The target is the ribonuclease P protein component from Candidatus Saccharibacteria.

Target sequence: MLERRFRFHGQGGLRWLYRKGRSVSNQHMSLKYSRNASRVHSRFTVVVTKKVYKAAAKRNRIRRRVYEIVRRHWQQIEAPYDIALTVRDPLALVMPPEELSQAVLGLLASARLLKNQQVEGGLK

Starting nanobody, numbered sequentially along the chain: QVQLQESGGGLVQAGGSLRLSCAASGNIFRLYAMGWYRQAPGKEREFVAAISNRGKTEYADSVKGRFTISRDNAKNTVYLQMNSLKPEDTAVYYCASGFGNYWGQGTQVTVSS

Structure prediction before any mutation:
Amino acid sequence: MLERRFRFHGQGGLRWLYRKGRSVSNQHMSLKYSRNASRVHSRFTVVVTKKVYKAAAKRNRIRRRVYEIVRRHWQQIEAPYDIALTVRDPLALVMPPEELSQAVLGLLASARLLKNQQVEGGLK
Amino acid sequence: QVQLQESGGGLVQAGGSLRLSCAASGNIFRLYAMGWYRQAPGKEREFVAAISNRGKTEYADSVKGRFTISRDNAKNTVYLQMNSLKPEDTAVYYCASGFGNYWGQGTQVTVSS
């Protein structure tokens, strides 16, 4: 689970991100992001609305799965950014872990938020 | 590359049944979750059903108990068995994989009252 200090909280920060941030998407999810030079670390939030699943337990499971992917790859994610990932597709609940990871990491790569572009050994 | 081809749509009377098929190409496709979606005229595309590579399923509330998603991983094919069809089920039905941003052309399902 991603550490709480790296999670994005508060409606004001999220609303600003949605107004001013850049966006990339795929058929399952979208990513809003903006550089936040006032911070040292990036912040990340996962949004899953009732439109995706009415049951809170299913929404929370999707959030936990995505946060674990982000936690495992945290050192590869560029800083300092505010980042919100919105899951729009119920398919995310049943994706195998590798498939869900590819979807999340693919969005981060499209936004140029991965330091190594998944190349071992160094920065380019 | 993943290519998807839906088939099996048609015209059916209310209360009837149809079985949709989605043939997928690609040498790793059987590792992915698959889903069915539909779009009626003037409405947003909506989720219908999903199946994981290991057979775990999820359904939209509107189709629970009437539709069954299944898969044959040896044939890279996903099915949607639609029973007890209602006029509200009239839509273009699309298959999608959990990987990539590909949709087929869709297959029309029309349920007459």
């Amino acid at each position: 689970m991603l550490e709480r200090r790296f999670r994005f909280h508060g409606q004001g920060g999220l609303r600003w991100l949605y107004r001013k941030g850049r966006s990339v998407s795929n058929q399952h999810m979208s990513l809003k992001y903006s550089r936040n030079a006032s911070r040292v670390h990036s912040r990340f939030t996962v949004v899953v609305t009732k439109k995706v699943y009415k049951a809170a337990a299913k929404r929370n499971r999707i959030r936990r799965r995505v946060y674990e992917i982000v936690r495992r790859h945290w050192q590869q994610i560029e800083a300092p950014y505010d980042i919100a990932l919105t899951v729009r597709d119920p398919l995310a609940l049943v994706m195998p872990p590798e498939e869900l990871s590819q979807a999340v990491l693919g969005l981060l790569a499209s936004a140029r938020l991965l330091k190594n572009q998944q190349v071992e050994g160094g920065l380019k | 590359q993943v290519q998807l081809q839906e088939s099996g749509g048609g015209l059916v009377q209310a209360g009837g049944s149809l079985r949709l098929s989605c043939a997928a190409s690609g040498n790793i496709f059987r590792l992915y979750a698959m889903g069915w979606y539909r779009q009626a005229p003037g409405k947003e595309r909506e989720f219908v059903a999903a199946i994981s590579n290991r057979g775990k399923t999820e359904y939209a509330d509107s189709v629970k108990g009437r539709f069954t998603i299944s898969r044959d991983n040896a044939k890279n094919t996903v099915y949607l068995q639609m029973n007890s069809l209602k006029p509200e089920d009239t839509a273009v039905y699309y298959c999608a994989s959990g990987f990539g941003n590909y949709w087929g052309q869709g297959t029309q399902v029309t349920v007459s009252s």

Every structure and binding outcome here is a computed prediction, not a measurement.

Does N53D/F99Y/Y102W make the binder–target association less stable? In the binder, N53 of CDR2 rests on target P96. In CDR3, F99 lies against target Q102, and the backbones of F99 and Y102 hydrogen-bond to target E99 and Q27, respectively.

Yes, association is predicted to become less stable. The variant has no reliable placement on the target, so contacts cannot show which change is responsible. The starting design remains the parent sequence.

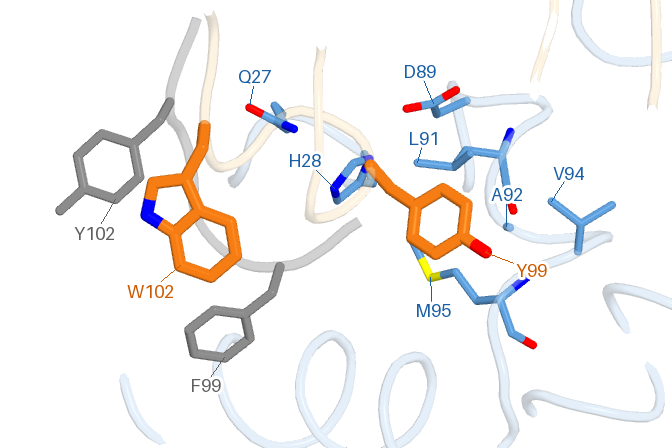
F99Y/Y102W laid onto the parent pose near target Q27, H28 and L91, with old side chains gray, new ones orange and target residues blue. Dashes in these pictures mark polar contacts in a single prediction; the text goes by what most predictions agree on, which may be fewer bonds.

What does G100S do to binding? This CDR3 glycine only grazes target Q27 and H28.

It greatly strengthens predicted binding and enters the parent sequence. Serine grazes the same pair. Elsewhere, binder E58 trades target V94 for Y53 and binder F99 reaches target L123, while binder Y32 and A33 lose their packing against target E99 and L91. These exchanges do not clearly explain the gain; serine, being less flexible than glycine, may steady the loop.

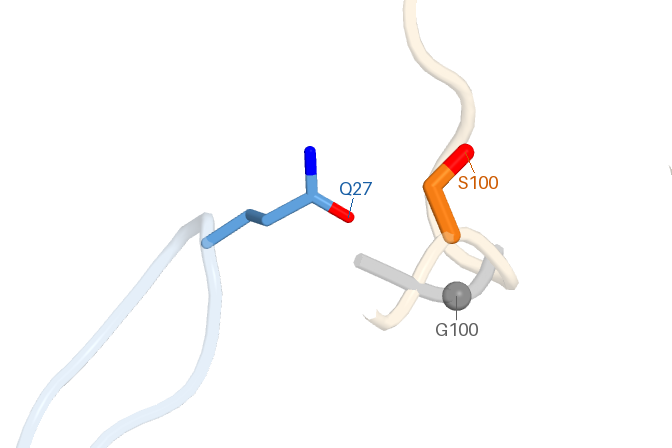
G100S beside target Q27.

Would you expect G98D/Y102N to improve, impair or maintain binding? Both sit in CDR3, where the G98 backbone hydrogen-bonds to target E99; Y102 meets target Q27 in the starting design.

It likely impairs binding severely, with no dependable pose, and the parent sequence stays. Aspartate may crowd the backbone contact and repel the acidic target E99, though Y102N could contribute.

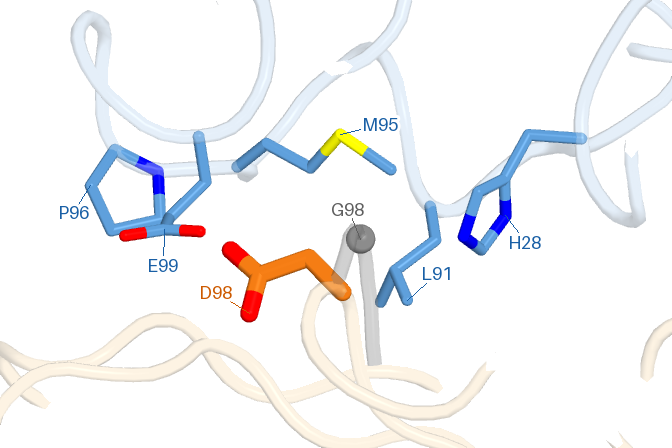
G98D among target H28, L91, M95 and E99.

Does F99V/S100T/N101G destabilize the association? Along CDR3, F99 lies against target E99, Q102 and L123, S100 skims target Q27 and H28, and the N101 backbone hydrogen-bonds to target Q27.

No, the modelled association becomes more stable, and all three changes carry forward. V99 keeps only target Q102, T100 settles against target Q27, and G101 just brushes it. Binder Y32 regains target E99, and binder E58 adds a hydrogen bond to target Y53. The reshaped loop may seat the whole binder better, but no single change can take the credit.

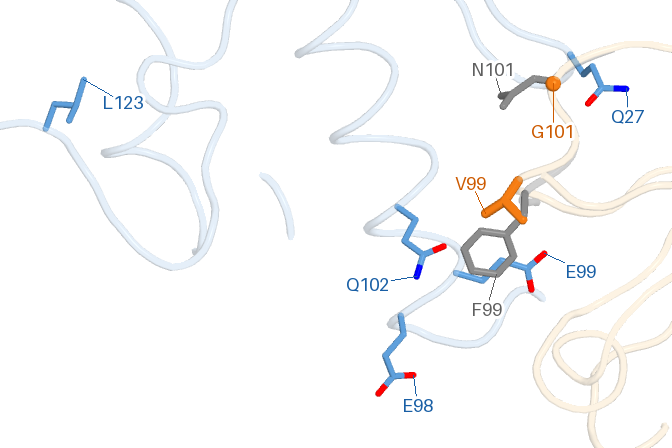
F99V/N101G near target Q27, E99, Q102 and L123.

How does R30S affect binding? R30, in the binder's CDR1, has no lasting contact with the target.

Predicted binding holds steady, and the parent sequence is kept. Serine finds no partner either, which suggests this side chain lies outside the interface.

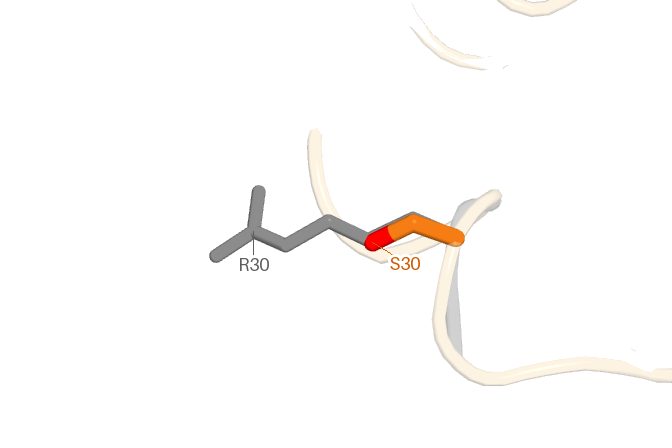
R30S, with no target residue close enough to draw.

Is G101K likely to improve, impair or maintain binding? This CDR3 glycine lightly touches target Q27.

It likely maintains binding and is not adopted. Lysine's contact is equally light, although binder T100 gains a hydrogen bond to target Q27. The long side chain probably has room in the solvent.

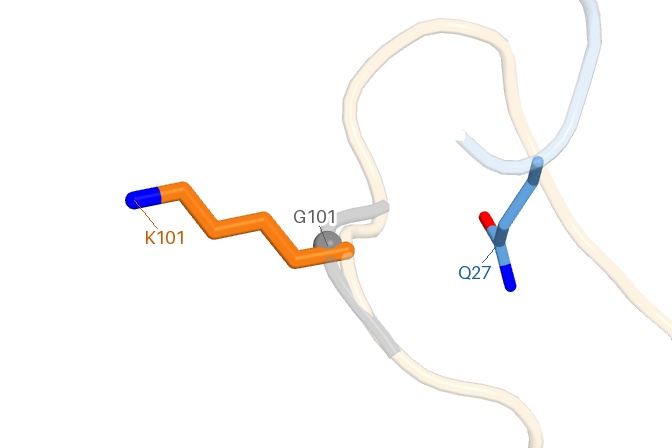
G101K beside target Q27.

Does E58R/G98S make the complex less stable? Binder E58, in CDR2, forms a salt bridge with target K58, hydrogen-bonds to target Y53 and leans on both that tyrosine and target L93. Binder G98 makes its backbone bond to target E99.

Yes, the complex is predicted to be far less stable, with no convincing pose, and the variant is dropped. Arginine may repel target K58, and even serine may be too large at binder position 98; the effects cannot be separated.

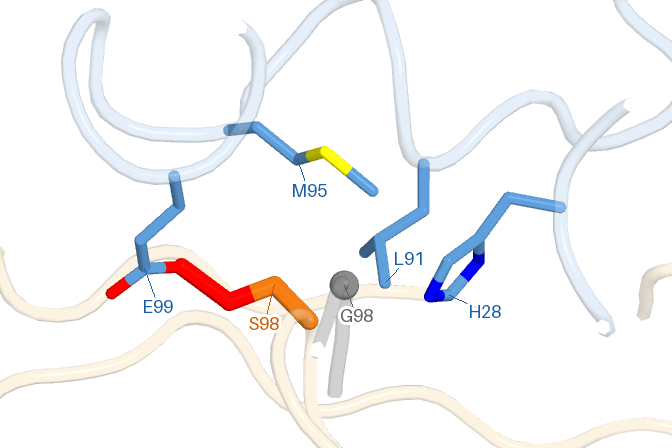
G98S among target H28, L91, M95 and E99.

What does S52F do to binding? S52, in the binder's CDR2, makes glancing contact with target V94.

It sharply weakens predicted binding, leaving no reliable placement, so serine stays. This lone change suggests there is too little space beside target V94 for an aromatic ring, however well its hydrophobic chemistry matches.

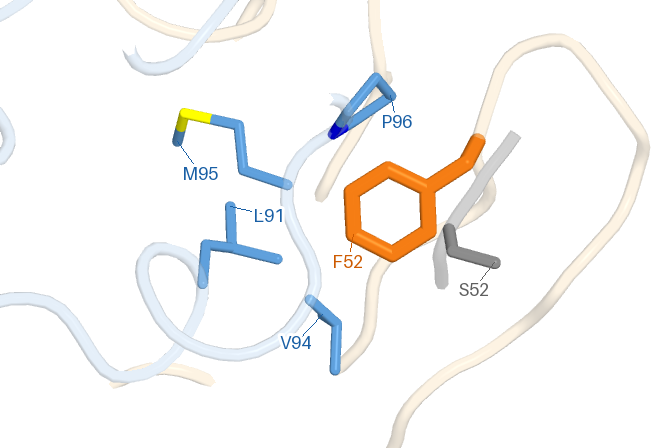
S52F near target L91, V94, M95 and P96.

Should I51E/E58F/S97T improve, impair or maintain binding? In CDR2, I51 grazes target V94, and E58 engages target Y53, K58 and L93. In CDR3, S97 makes a backbone hydrogen bond with target H28.

It likely impairs binding greatly and is set aside. T97 keeps the bond, but E51 has no lasting target contact and F58 merely skims target Y53 and K58. The ring may give up polar interactions without supplying packing, while a charge at binder position 51 could disturb the fold.

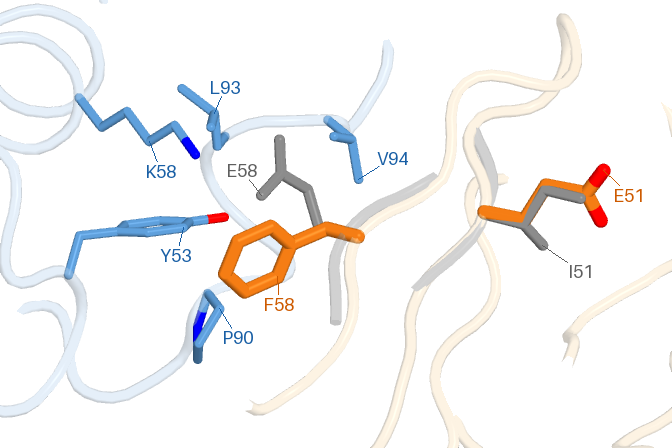
I51E/E58F near target Y53, K58, L93 and V94.

Does S97T alone make the association less stable? The contact at stake is again binder S97's backbone bond with target H28.

No, computed stability is about the same, and the parent sequence keeps serine. Threonine preserves the bond and apparently fits, which points to I51E, E58F or both as the source of the previous loss.

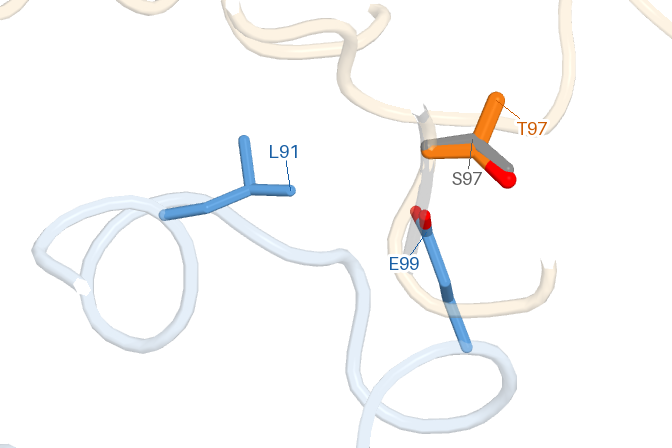
S97T near target L91 and E99.

What happens to binding with A33L/G35P/S97A? In CDR1, A33 nestles against target L91, V94 and M95 and bonds through its backbone to target E99, while G35 brushes target L91. Binder S97 bonds to target H28.

Predicted binding weakens greatly, and the variant is discarded. The pose shifts: L33 and P35 both press on target L91 alone, and A97 loses contact. Binder N53, G98 and W103 lose their holds on target P96, E99 and Q27. Binder E58 and D61 pick up target V94 and K54, but binder K64 nears the like-charged target K58. Added bulk in CDR1 may lever the binder out of place, though no change is isolated.

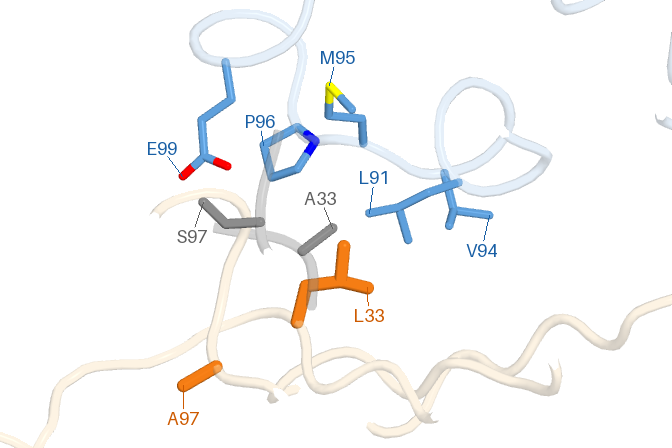
A33L/S97A near target L91, V94, M95 and E99.

Would L31I/S52G/Y102R improve, impair or maintain binding? These binder residues, one per CDR, make only faint contacts: L31 with target P96 and E99, S52 with target V94, and Y102 with target Q27.

It likely maintains binding, leaving the parent sequence in place. The same faint contacts persist, and binder A50 now meets target L91. Positions 31 and 102 seem permissive, and glycine presumably avoids crowding at 52.

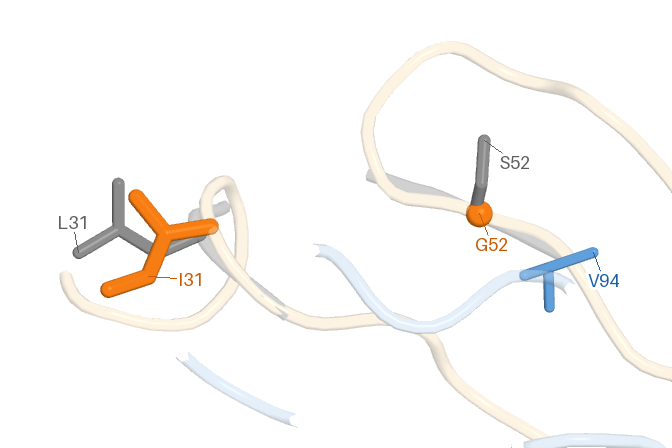
L31I/S52G with target V94.

Does Y32L/E58L loosen the association? Y32, in CDR1, rests on target E99. Binder E58 has its salt bridge to target K58, its hydrogen bond to target Y53 and its packing against target L93.

No, association is predicted to become more stable, and this variant becomes the parent sequence. L32 still rests on target E99, while L58 gives up the polar bonds and lies against target P90 and L93. Covering that hydrophobic patch may be worth more than a salt bridge, though Y32L may share the credit.

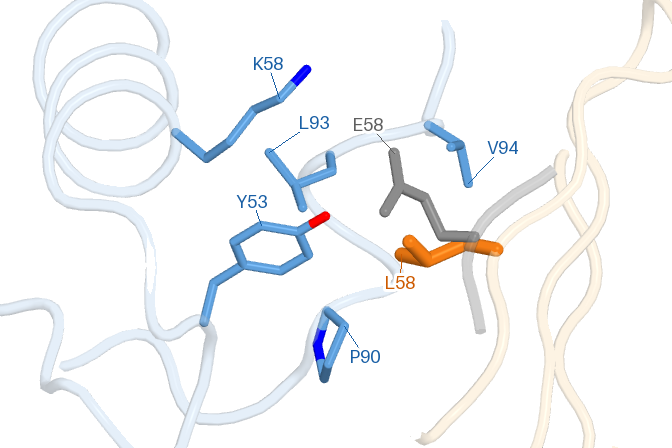
E58L among target Y53, K58, P90 and L93.

What does S97R do to binding? Binder S97 still makes its backbone bond with target H28.

It greatly weakens modelled binding and is not kept. Arginine loses the bond and only grazes target Q27, H28, L91 and E99. Binder G98 and V99 gain backbone bonds to target H28 and E99, but binder G101 and Y102 lose theirs to target Q27, and binder L32 leaves target E99. Since threonine is tolerated, arginine's length or charge probably forces CDR3 to rearrange.

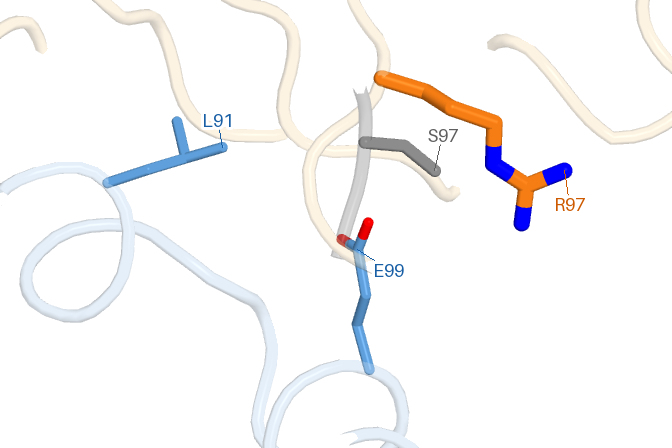
S97R near target L91 and E99.

Do you expect S52D to improve, impair or maintain binding? In the current parent sequence, S52 sits against target V94.

It likely maintains binding, and serine is retained. Aspartate keeps that contact, although binder A33 and L58 lose their packing with target M95 and L93. Taken with glycine and phenylalanine, this suggests size matters more than charge here.

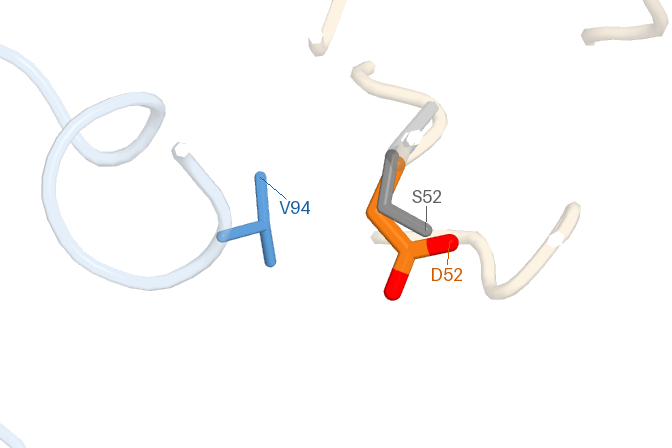
S52D beside target V94.

Does L31F/A50V/G98N make the association less stable? Binder L31 skims target P96 and E99, A50 in CDR2 skims target L91 and V94, and the G98 backbone bonds to target E99.

Yes, predicted stability falls steeply, no trustworthy pose emerges, and the parent sequence stands. Every variant replacing G98 has fared this way, hinting that a side chain does not fit there, but each carries other changes too.

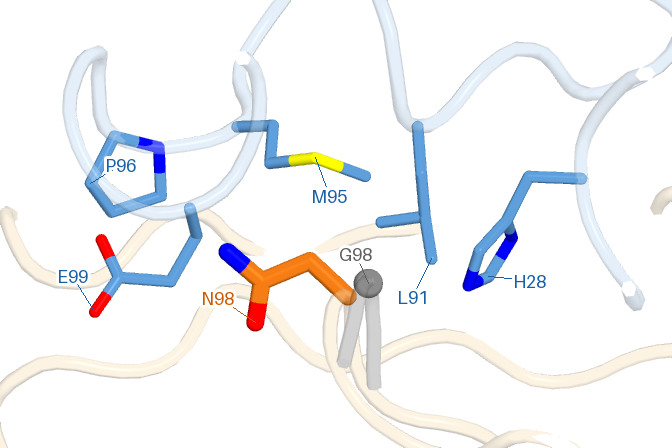
G98N among target H28, L91, M95 and E99.

How does L32Y/N53F/G101N affect binding? Binder L32 lies against target E99, binder N53 against target P96, and the G101 backbone bonds to target Q27.

It weakens predicted binding and is not adopted. All three contacts survive, and binder T100 gains a hydrogen bond to target Q27, so contacts do not explain the loss. Either the new ring or the two restored starting residues could be responsible.

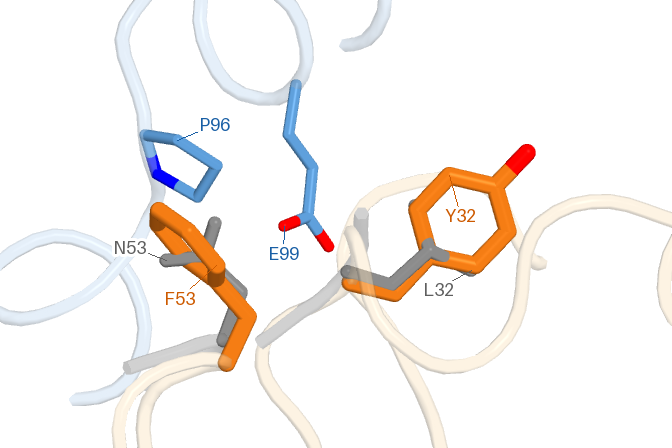
L32Y/N53F near target P96 and E99.

The best design carries Y32L/E58L/F99V/G100T/N101G. It has a confidently modelled interface and is predicted to bind far better than the starting nanobody.

Final sequence: QVQLQESGGGLVQAGGSLRLSCAASGNIFRLLAMGWYRQAPGKEREFVAAISNRGKTLYADSVKGRFTISRDNAKNTVYLQMNSLKPEDTAVYYCASGVTGYWGQGTQVTVSS

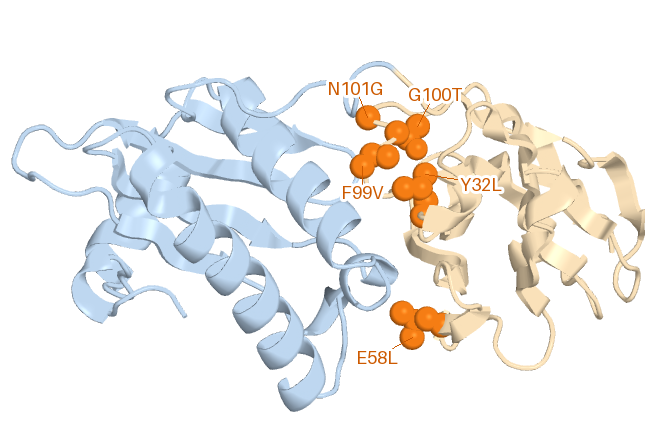
The final complex, with the target pale blue, the binder pale orange and side chains that differ from the start as orange spheres.

The predictions favor a binder that covers the target's hydrophobic stretch from P90 to P96 with mostly compact side chains. Binder A33 meets target V94 and M95, a small residue at 52 meets V94, and N53 meets P96. Binder L58, favored together with L32, covers target P90 and L93. The framework contributes too, with F47 on target P90, Y37 hydrogen-bonded to target D89, E44 paired with target K51, and W103 against target Q27.

CDR3 holds target Q27, H28 and E99 mainly through backbone hydrogen bonds, so its shape appears to matter most. The predictions favor serine or threonine at binder position 97, glycine at 98, and valine, threonine and glycine at 99 to 101, with serine also much preferred to glycine at 100. Binder positions 30, 31, 101 and 102 tolerate some variation. The clearest things to avoid are phenylalanine at 52 and arginine at 97. Replacing G98 or N53, enlarging A33 or G35, charging position 51, and placing arginine or phenylalanine at 58 also look unfavorable, though that evidence comes only from combined changes.